The target was RNA 2',3'-cyclic phosphodiesterase from Desulfovibrionaceae.

Target sequence: MEKIRTFIAHPVPQQWKEILSAASAPLKLGLASRVAWVKPENMHFTLKFLGDVPADRIQEIHTALQKIPFAPFEITAGRSGFFPEQAKPRIIWLGLSRGADELCRNGAAIDLKLAELNFEKNQKPCHAHLTLGRIKKQAKDDWSALAERINQIKLPPAKVTSFTLYQSTLTPIGPIYSAIYKYGE

Starting minibinder sequence: MEPEDDEAAKNLAALFDDEELKEKFELYIDEVDDFFVMVGPEQYEKAAKFFISAAKSAIEDYKKENPEEEVSSEELMGLFMEAFDELIKELN

Folding the sequences together gives this model.
């Protein structure tokens, strides 16, 4: 059976993608570390990872996701952060000051709906975030200063109007995310 | 959190002796890290230990079935994809 690596996510509003993409070059100038900044087309707020899914199950997932009540919601940028920690970071992320609860409620609704189809439930608290970059080779950098520079990027309030079932395809130059189905506006 | 826990991902990278294999492994670790950022850093240690154990077991089983062969980069990626799928199930 053919299997498709899938996940569900809210797209990042186009306005935010443009601003964040333009900000990445100035941020690089201050860093000795090698950072792979996320391409604008790959920016998203992850709601659920499904992993490898048999291709013949995609339609039942689609039918289930269509039943989730979804309302557009506003987001505003929060503080930036690091995973797993600032002292030894691997990921640079941006949080939300508004919209995090809505994002997490959408993730929980998806999780519960897909559990009816025997997909595994996430059992831990939701961490609403946008991955900005991945640290590939760490050097001596002031990560607190980087976080402050990211926090100064002016991101206007924006609306999230949809969520998407994505296919992930791994290529030599990174992942390609292809929309299978969209939900909402 | 103990320093040994932070080294779990470094231990996986040590499975690769050349730079090409390390680069392919890094693409896969990005997917694992994205999953853990979503659920939070508290699960990172437990999940990393589980992922390493699942990957080592898969590699050992492969070597038992193919005792004269080196594990190719494509096979390593496939074995790690299986381990990550098991990790998703284990968090349930």
């Amino acid at each position: 059976m053919e299997k498709i690596r899938t996940f569900i996510a809210h797209p990042v509003p186009q306005q935010w993608k443009e601003i964040l993409s333009a900000a990445s070059a100035p941020l690089k100038l201050g860093l000795a570390s090698r950072v792979a900044w996320v391409k604008p087309e790959n920016m998203h707020f992850t709601l659920k990872f499904l992993g490898d899914v048999p291709a013949d199950r995609i339609q039942e997932i689609h039918t289930a996701l269509q039943k989730i009540p979804f309302a557009p919601f506003e987001i505003t940028a929060g503080r930036s952060g690091f995973f797993p920690e600032q002292a030894k970071p691997r990921i640079i992320w941006l949080g939300l000051s508004r919209g995090a609860d809505e994002l997490c409620r959408n993730g929980a609704a998806i999780d519960l709906k897909l559990a009816e189809l025997n997909f595994e439930k996430n059992q831990k608290p939701c961490h609403a975030h946008l991955t900005l970059g991945r640290i590939k080779k760490q050097a001596k950098d002031d990560w607190s200063a980087l976080a402050e520079r990211i926090n100064q990027i002016k991101l206007p309030p924006a609306k999230v109007t949809s969520f998407t079932l994505y296919q992930s395809t791994l290529t030599p130059i990174g992942p390609i995310y292809s929309a299978i189905y969209k939900y909402g506006e | 959190m103990e320093p040994e826990d932070d080294e779990a991902a470094k231990n996986l990278a040590a499975l690769f002796d050349d730079e090409e294999l390390k680069e392919k492994f890094e693409l896969y670790i990005d997917e694992v890290d994205d999953f853990f950022v979503m659920v939070g850093p508290e699960q990172y240690e437990k999940a990393a230990k589980f992922f390493i154990s699942a990957a080592k077991s898969a590699i050992e089983d492969y070597k038992k079935e193919n005792p004269e062969e080196e594990v190719s980069s494509e096979e390593l990626m496939g074995l790690f994809m299986e381990a990550f799928d098991e990790l998703i199930k284990e968090l349930n």

All structures and effects on binding described here were computed predictions, not measurements.

## Variant 1: F35V

F35V, in the binder's second helix, was a predicted loss for binding. Neither the starting design nor the variant could be placed reliably on the target, so no contacts explained the result. Valine is smaller than phenylalanine and less suited to a helix, and either property may have mattered. F35 was kept.

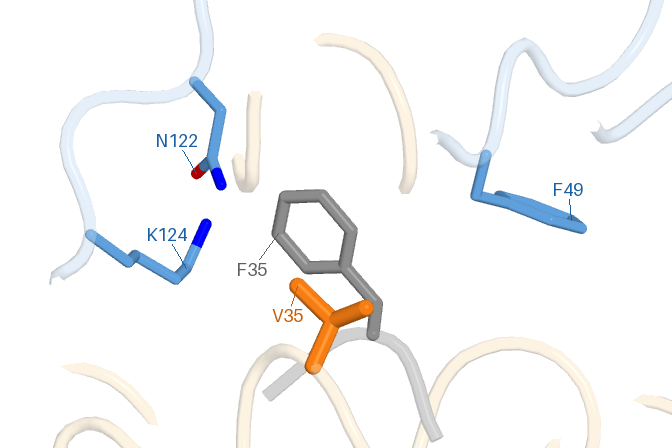
F35V is shown with the old side chain in gray, the new one in orange, and target residues F49, N122 and K124 in blue. Throughout, dashed lines are the polar contacts of just the one model drawn; only those that persist from model to model count as bonds in the text.

## Variant 2: D5Y

Predicted binding moved sharply upward after D5Y, in the first helix. Where the starting design had no dependable placement, this variant settled on the target with Y5 against target R90. An aromatic ring can lie along an arginine's side chain and interact favorably with its positive charge, which may have helped anchor the binder. This became the best design so far.

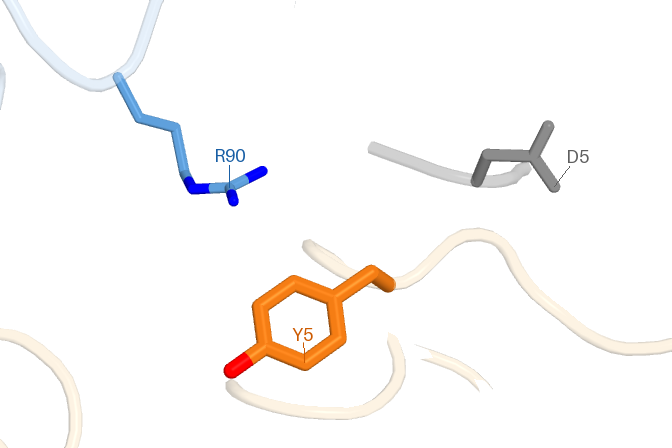
D5Y is shown with target R90, the old binder superimposed on the new pose.

## Variant 3: V39Y

After V39Y, at the end of the second helix, the binder was expected to bind far more loosely than the best design so far. V39 had only grazed target K124, yet with tyrosine the binder's placement became uncertain. A light contact does not guarantee spare room, and the ring may have been too bulky here. V39 stayed.

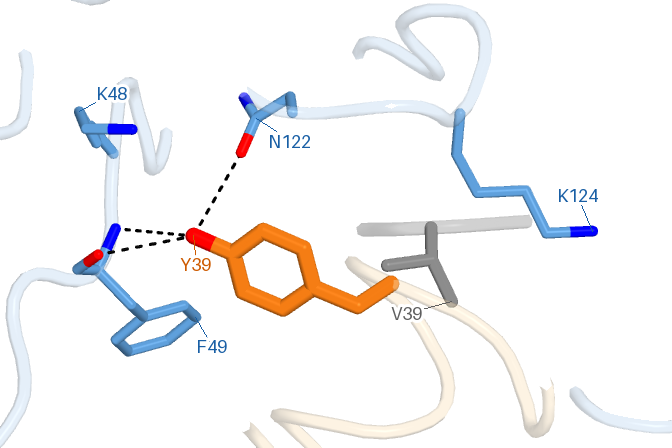
V39Y is shown with target K48, F49, N122 and K124.

## Variant 4: P41K

The P41K variant showed much poorer predicted binding. P41, at the start of the third helix, had rested against target F83, and with lysine no reliable complex emerged. Proline fits well at the beginning of a helix and offers a compact nonpolar surface to an aromatic ring. A flexible, charged lysine probably served neither role, and the edit was dropped.

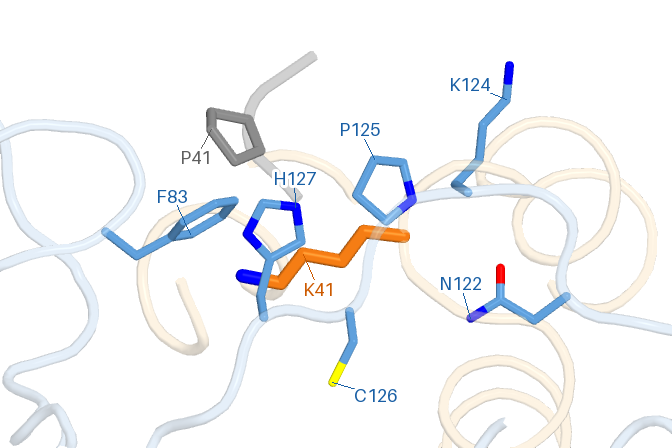
P41K, overlaid on the earlier design's pose, is shown with target residues including F83, K124, P125 and H127.

## Variant 5: D33Y

For modelled binding to the target, D33Y was very harmful. D33, in the second helix, had formed a salt bridge with target R90, whereas the variant had no well-defined position on the target. Losing the negative charge was a plausible cause. Although tyrosine had suited the same arginine from binder position 5, it could not stand in for this acid, so D33 remained.

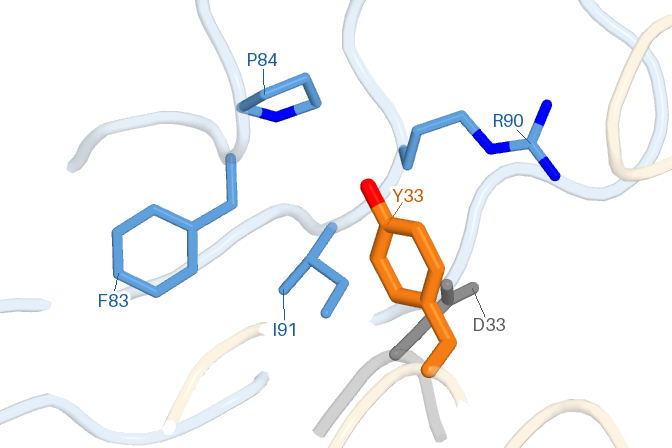
D33Y is shown with target F83, P84, R90 and I91.

## Variant 6: D34M

D34M was a large loss for predicted binding. From the second helix, D34 had both leaned on target F49 and formed a salt bridge with target R134. With methionine, the binder could no longer be placed with confidence. Methionine could in principle pack beside a phenylalanine but cannot pair with an arginine's charge, which suggested that the salt bridge mattered. D34 was retained.

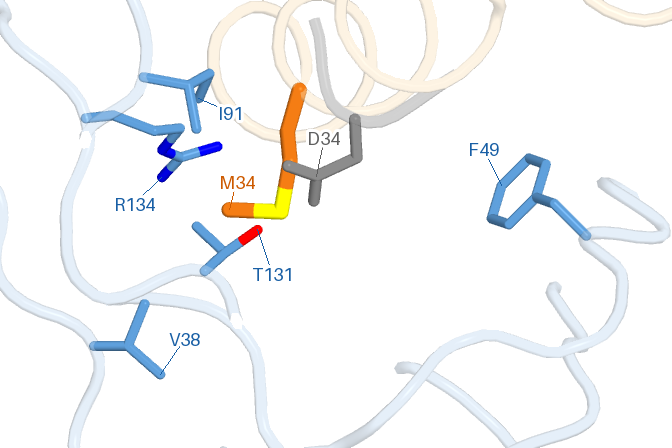
D34M is shown with target V38, F49, I91, T131 and R134.

## Variant 7: G40S

Relative to the best design so far, computed binding moved steeply downward after G40S. G40, the link between the second and third helices, had made only glancing contact with target F83 and H127, and serine left the binding arrangement unresolved. Glycine can adopt backbone angles that other residues resist, so serine may have strained the turn or crowded the target. The edit was not carried forward.

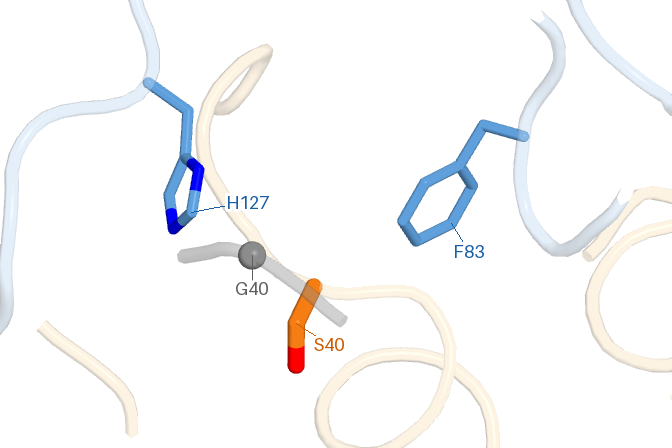
G40S, overlaid on the earlier design's pose, is shown with target F83 and H127.

## Variant 8: V37S

After V37S, the binder was predicted to bind much more weakly. V37, in the second helix, had nestled among target F83, I91 and H129, while the serine variant found no convincing fit. This largely nonpolar patch suits a branched hydrocarbon side chain, and a small, polar serine probably covered it poorly. V37 was kept.

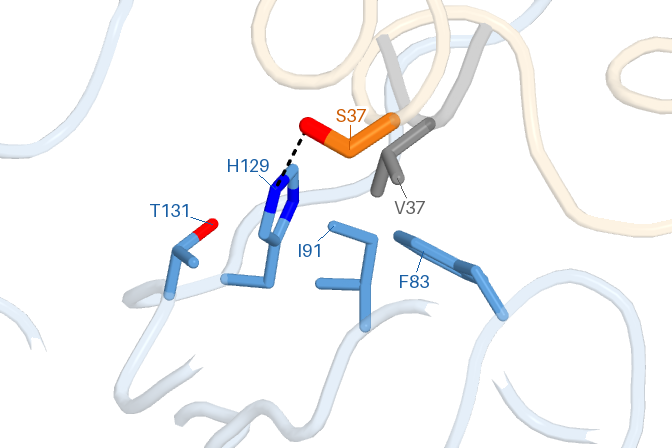
V37S is shown with target F83, I91, H129 and T131.

## Variant 9: Y28L

The Y28L variant showed better predicted binding. Y28, in the second helix, had lain against target R5 and L170, and leucine met the same residues only lightly. Reduced contact did not by itself explain the improvement. Leucine may have fitted with less crowding or stabilized the helix. Y28L joined D5Y in the best design so far.

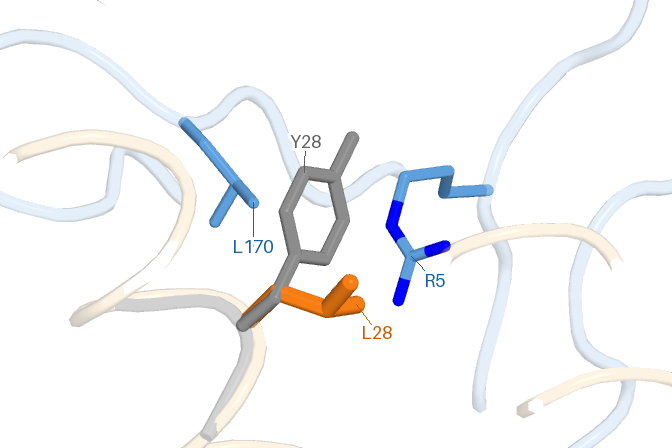
Y28L is shown with target R5 and L170.

## Variant 10: Y5S

For predicted binding, Y5S was harmful. The first-helix tyrosine had rested on target R90, whereas serine made no lasting contact with the target. Binder M38 gained a contact with target T46, but that did not make up the difference. With both aspartate and serine faring worse than tyrosine, position 5 appeared to benefit from a large side chain able to lie against the arginine. Y5 stayed.

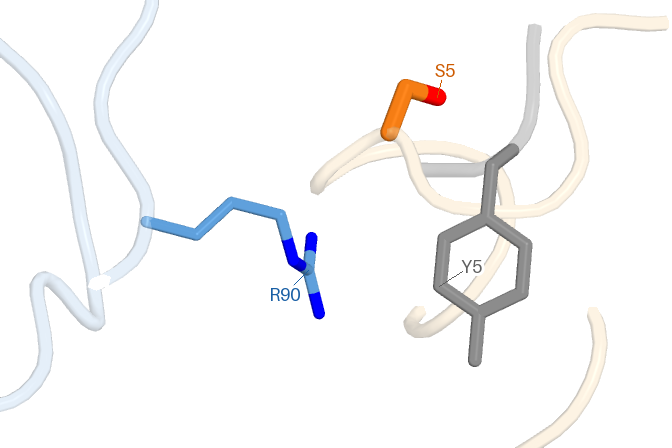
Y5S is shown with target R90.

## Variant 11: L91F

L91F, at the end of the fourth helix, was a gain for modelled binding. L91 had made no consistent target contact, while F91 formed a hydrogen bond through its backbone to target K124. Binder M38 also came to rest against target T46. Neither contact involved the new ring, so phenylalanine may have acted indirectly, by adjusting how the helices sat. The best design so far now carried D5Y, Y28L and L91F.

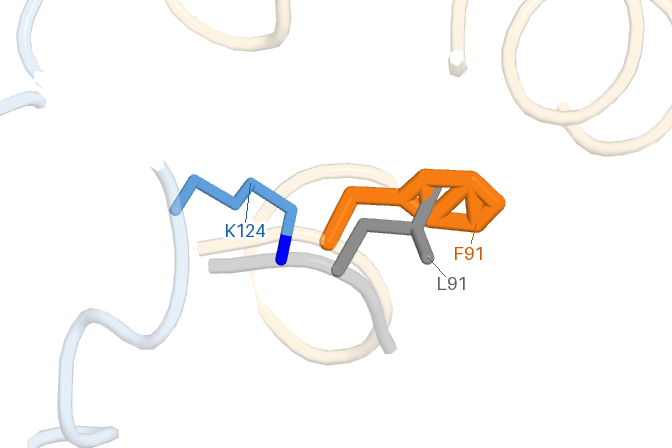
L91F is shown with target K124.

## Variant 12: F35D

After F35D, predicted binding fell far below that of the best design so far. F35 had sat against target F49, but aspartate met target K124 instead, and the binder shifted. Binder D30 lost both its salt bridge and its backbone hydrogen bond to target R134, and binder D33 lost contact with target I91.

Together with F35V, this suggested that a large aromatic side chain against target F49 helped hold the second helix in position. F35 was retained.

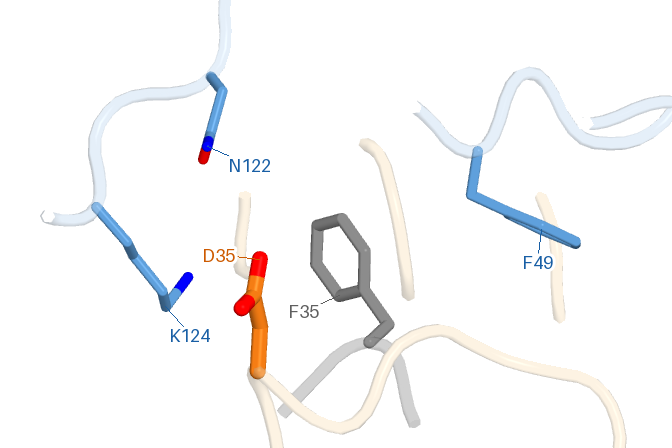
F35D is shown with target F49, N122 and K124.

## Variant 13: I29Y

After I29Y, in the second helix, the binder was expected to bind more loosely. Isoleucine and tyrosine both just brushed target R90, so the contact changes lay elsewhere. Binder Q43 gained a contact with target K124, but binder D33 parted from target I91, and binder N92 lost its hydrogen bond to the backbone of target F49. The larger ring may have disturbed the fit indirectly. The edit was dropped.

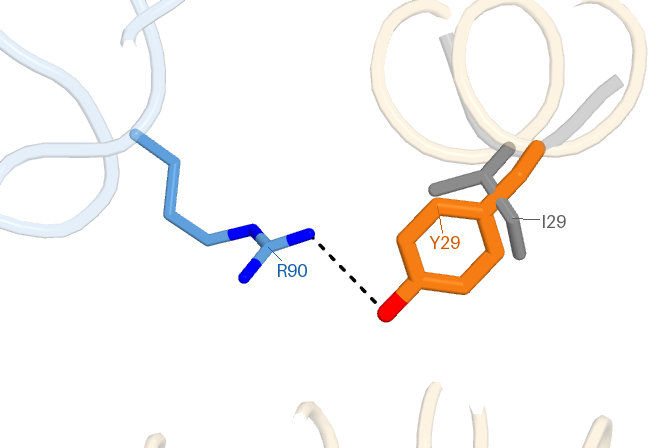
I29Y is shown with target R90.

## Variant 14: E90D

The E90D variant showed essentially unchanged predicted binding. Neither acid at this fourth-helix position kept up a contact with the target. Elsewhere, binder M38 gained a contact with target N122 and binder K89 a hydrogen bond to the backbone of target D52, while binder N92 lost its bond to the backbone of target F49. These changes may have balanced out, or each may have mattered little. E90 was kept.

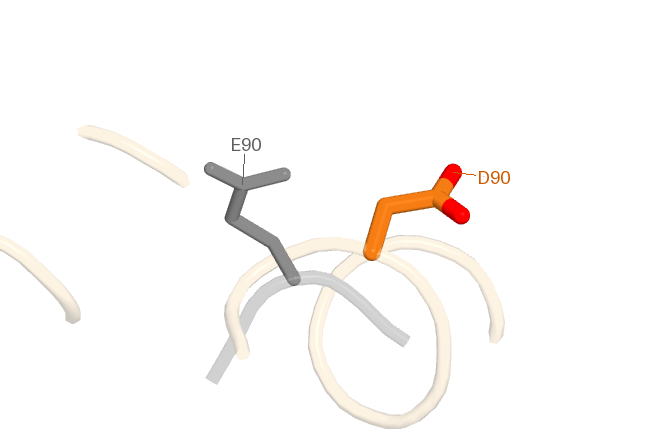
E90D is shown with no target residue near enough to be drawn.

## Variant 15: D34W

For computed binding to the target, D34W was very harmful. D34 had contacted target F49 and paired with target R134, and tryptophan left the binder without a trustworthy placement. Its bulk may have added to the problem, but the slimmer methionine had also fared badly. The simplest shared explanation was the loss of a small, negatively charged partner for the arginine. D34 stayed.

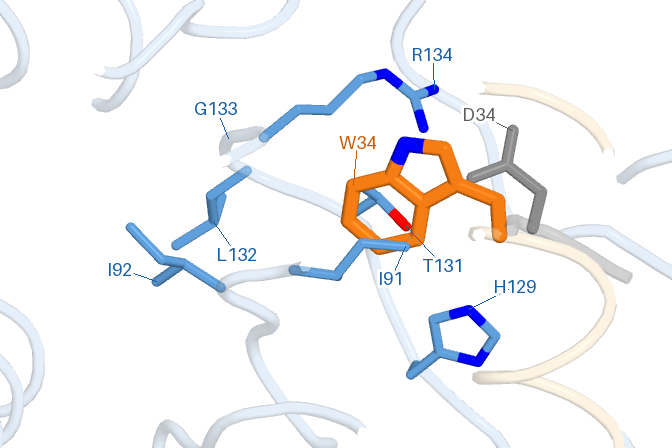
D34W, overlaid on the earlier design's pose, is shown with target residues including I91, H129, T131 and R134.

## The final design and the target's preferences

The best design overall carried D5Y, Y28L and L91F. It had a confidently modelled interface and was predicted to bind far better than the starting design.

Final sequence: MEPEYDEAAKNLAALFDDEELKEKFELLIDEVDDFFVMVGPEQYEKAAKFFISAAKSAIEDYKKENPEEEVSSEELMGLFMEAFDELIKEFN

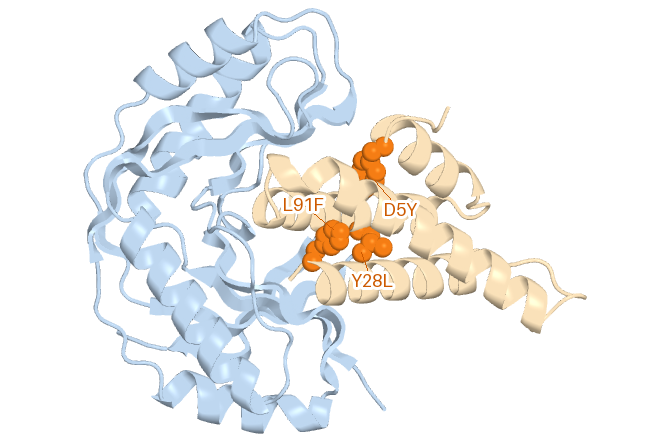
The whole final complex is shown with the target in pale blue, the binder in pale orange, and side chains that differ from the start as orange spheres.

The binder's second helix carried most of the modelled interface, lying largely against the target's strands. The predictions favored acids there facing the target's arginines: binder D33 with target R90, and binder D34 with target R134. Binder D30 paired with target R134 and K136, and binder E31 and D85 with target R5, although no edit tested those positions.

Beside these charges, the predictions favored well-fitted nonpolar side chains: an aromatic ring at binder position 35 against target F49, valine at 37 among target F83, I91 and H129, and leucine over tyrosine at 28 beside target L170. They also favored a compact turn made of binder V39, G40 and P41, with the proline against target F83. Near the binder's ends, they preferred tyrosine at 5 against target R90 and phenylalanine at 91, whose benefit may have been indirect. Position 90 accepted either acid.

The changes to avoid, according to the predictions, were trading the acids at binder positions 33 and 34 for large uncharged residues, placing smaller or more polar side chains at 5, 35 or 37, enlarging 29 or 39 to tyrosine, and replacing the glycine or proline at the turn.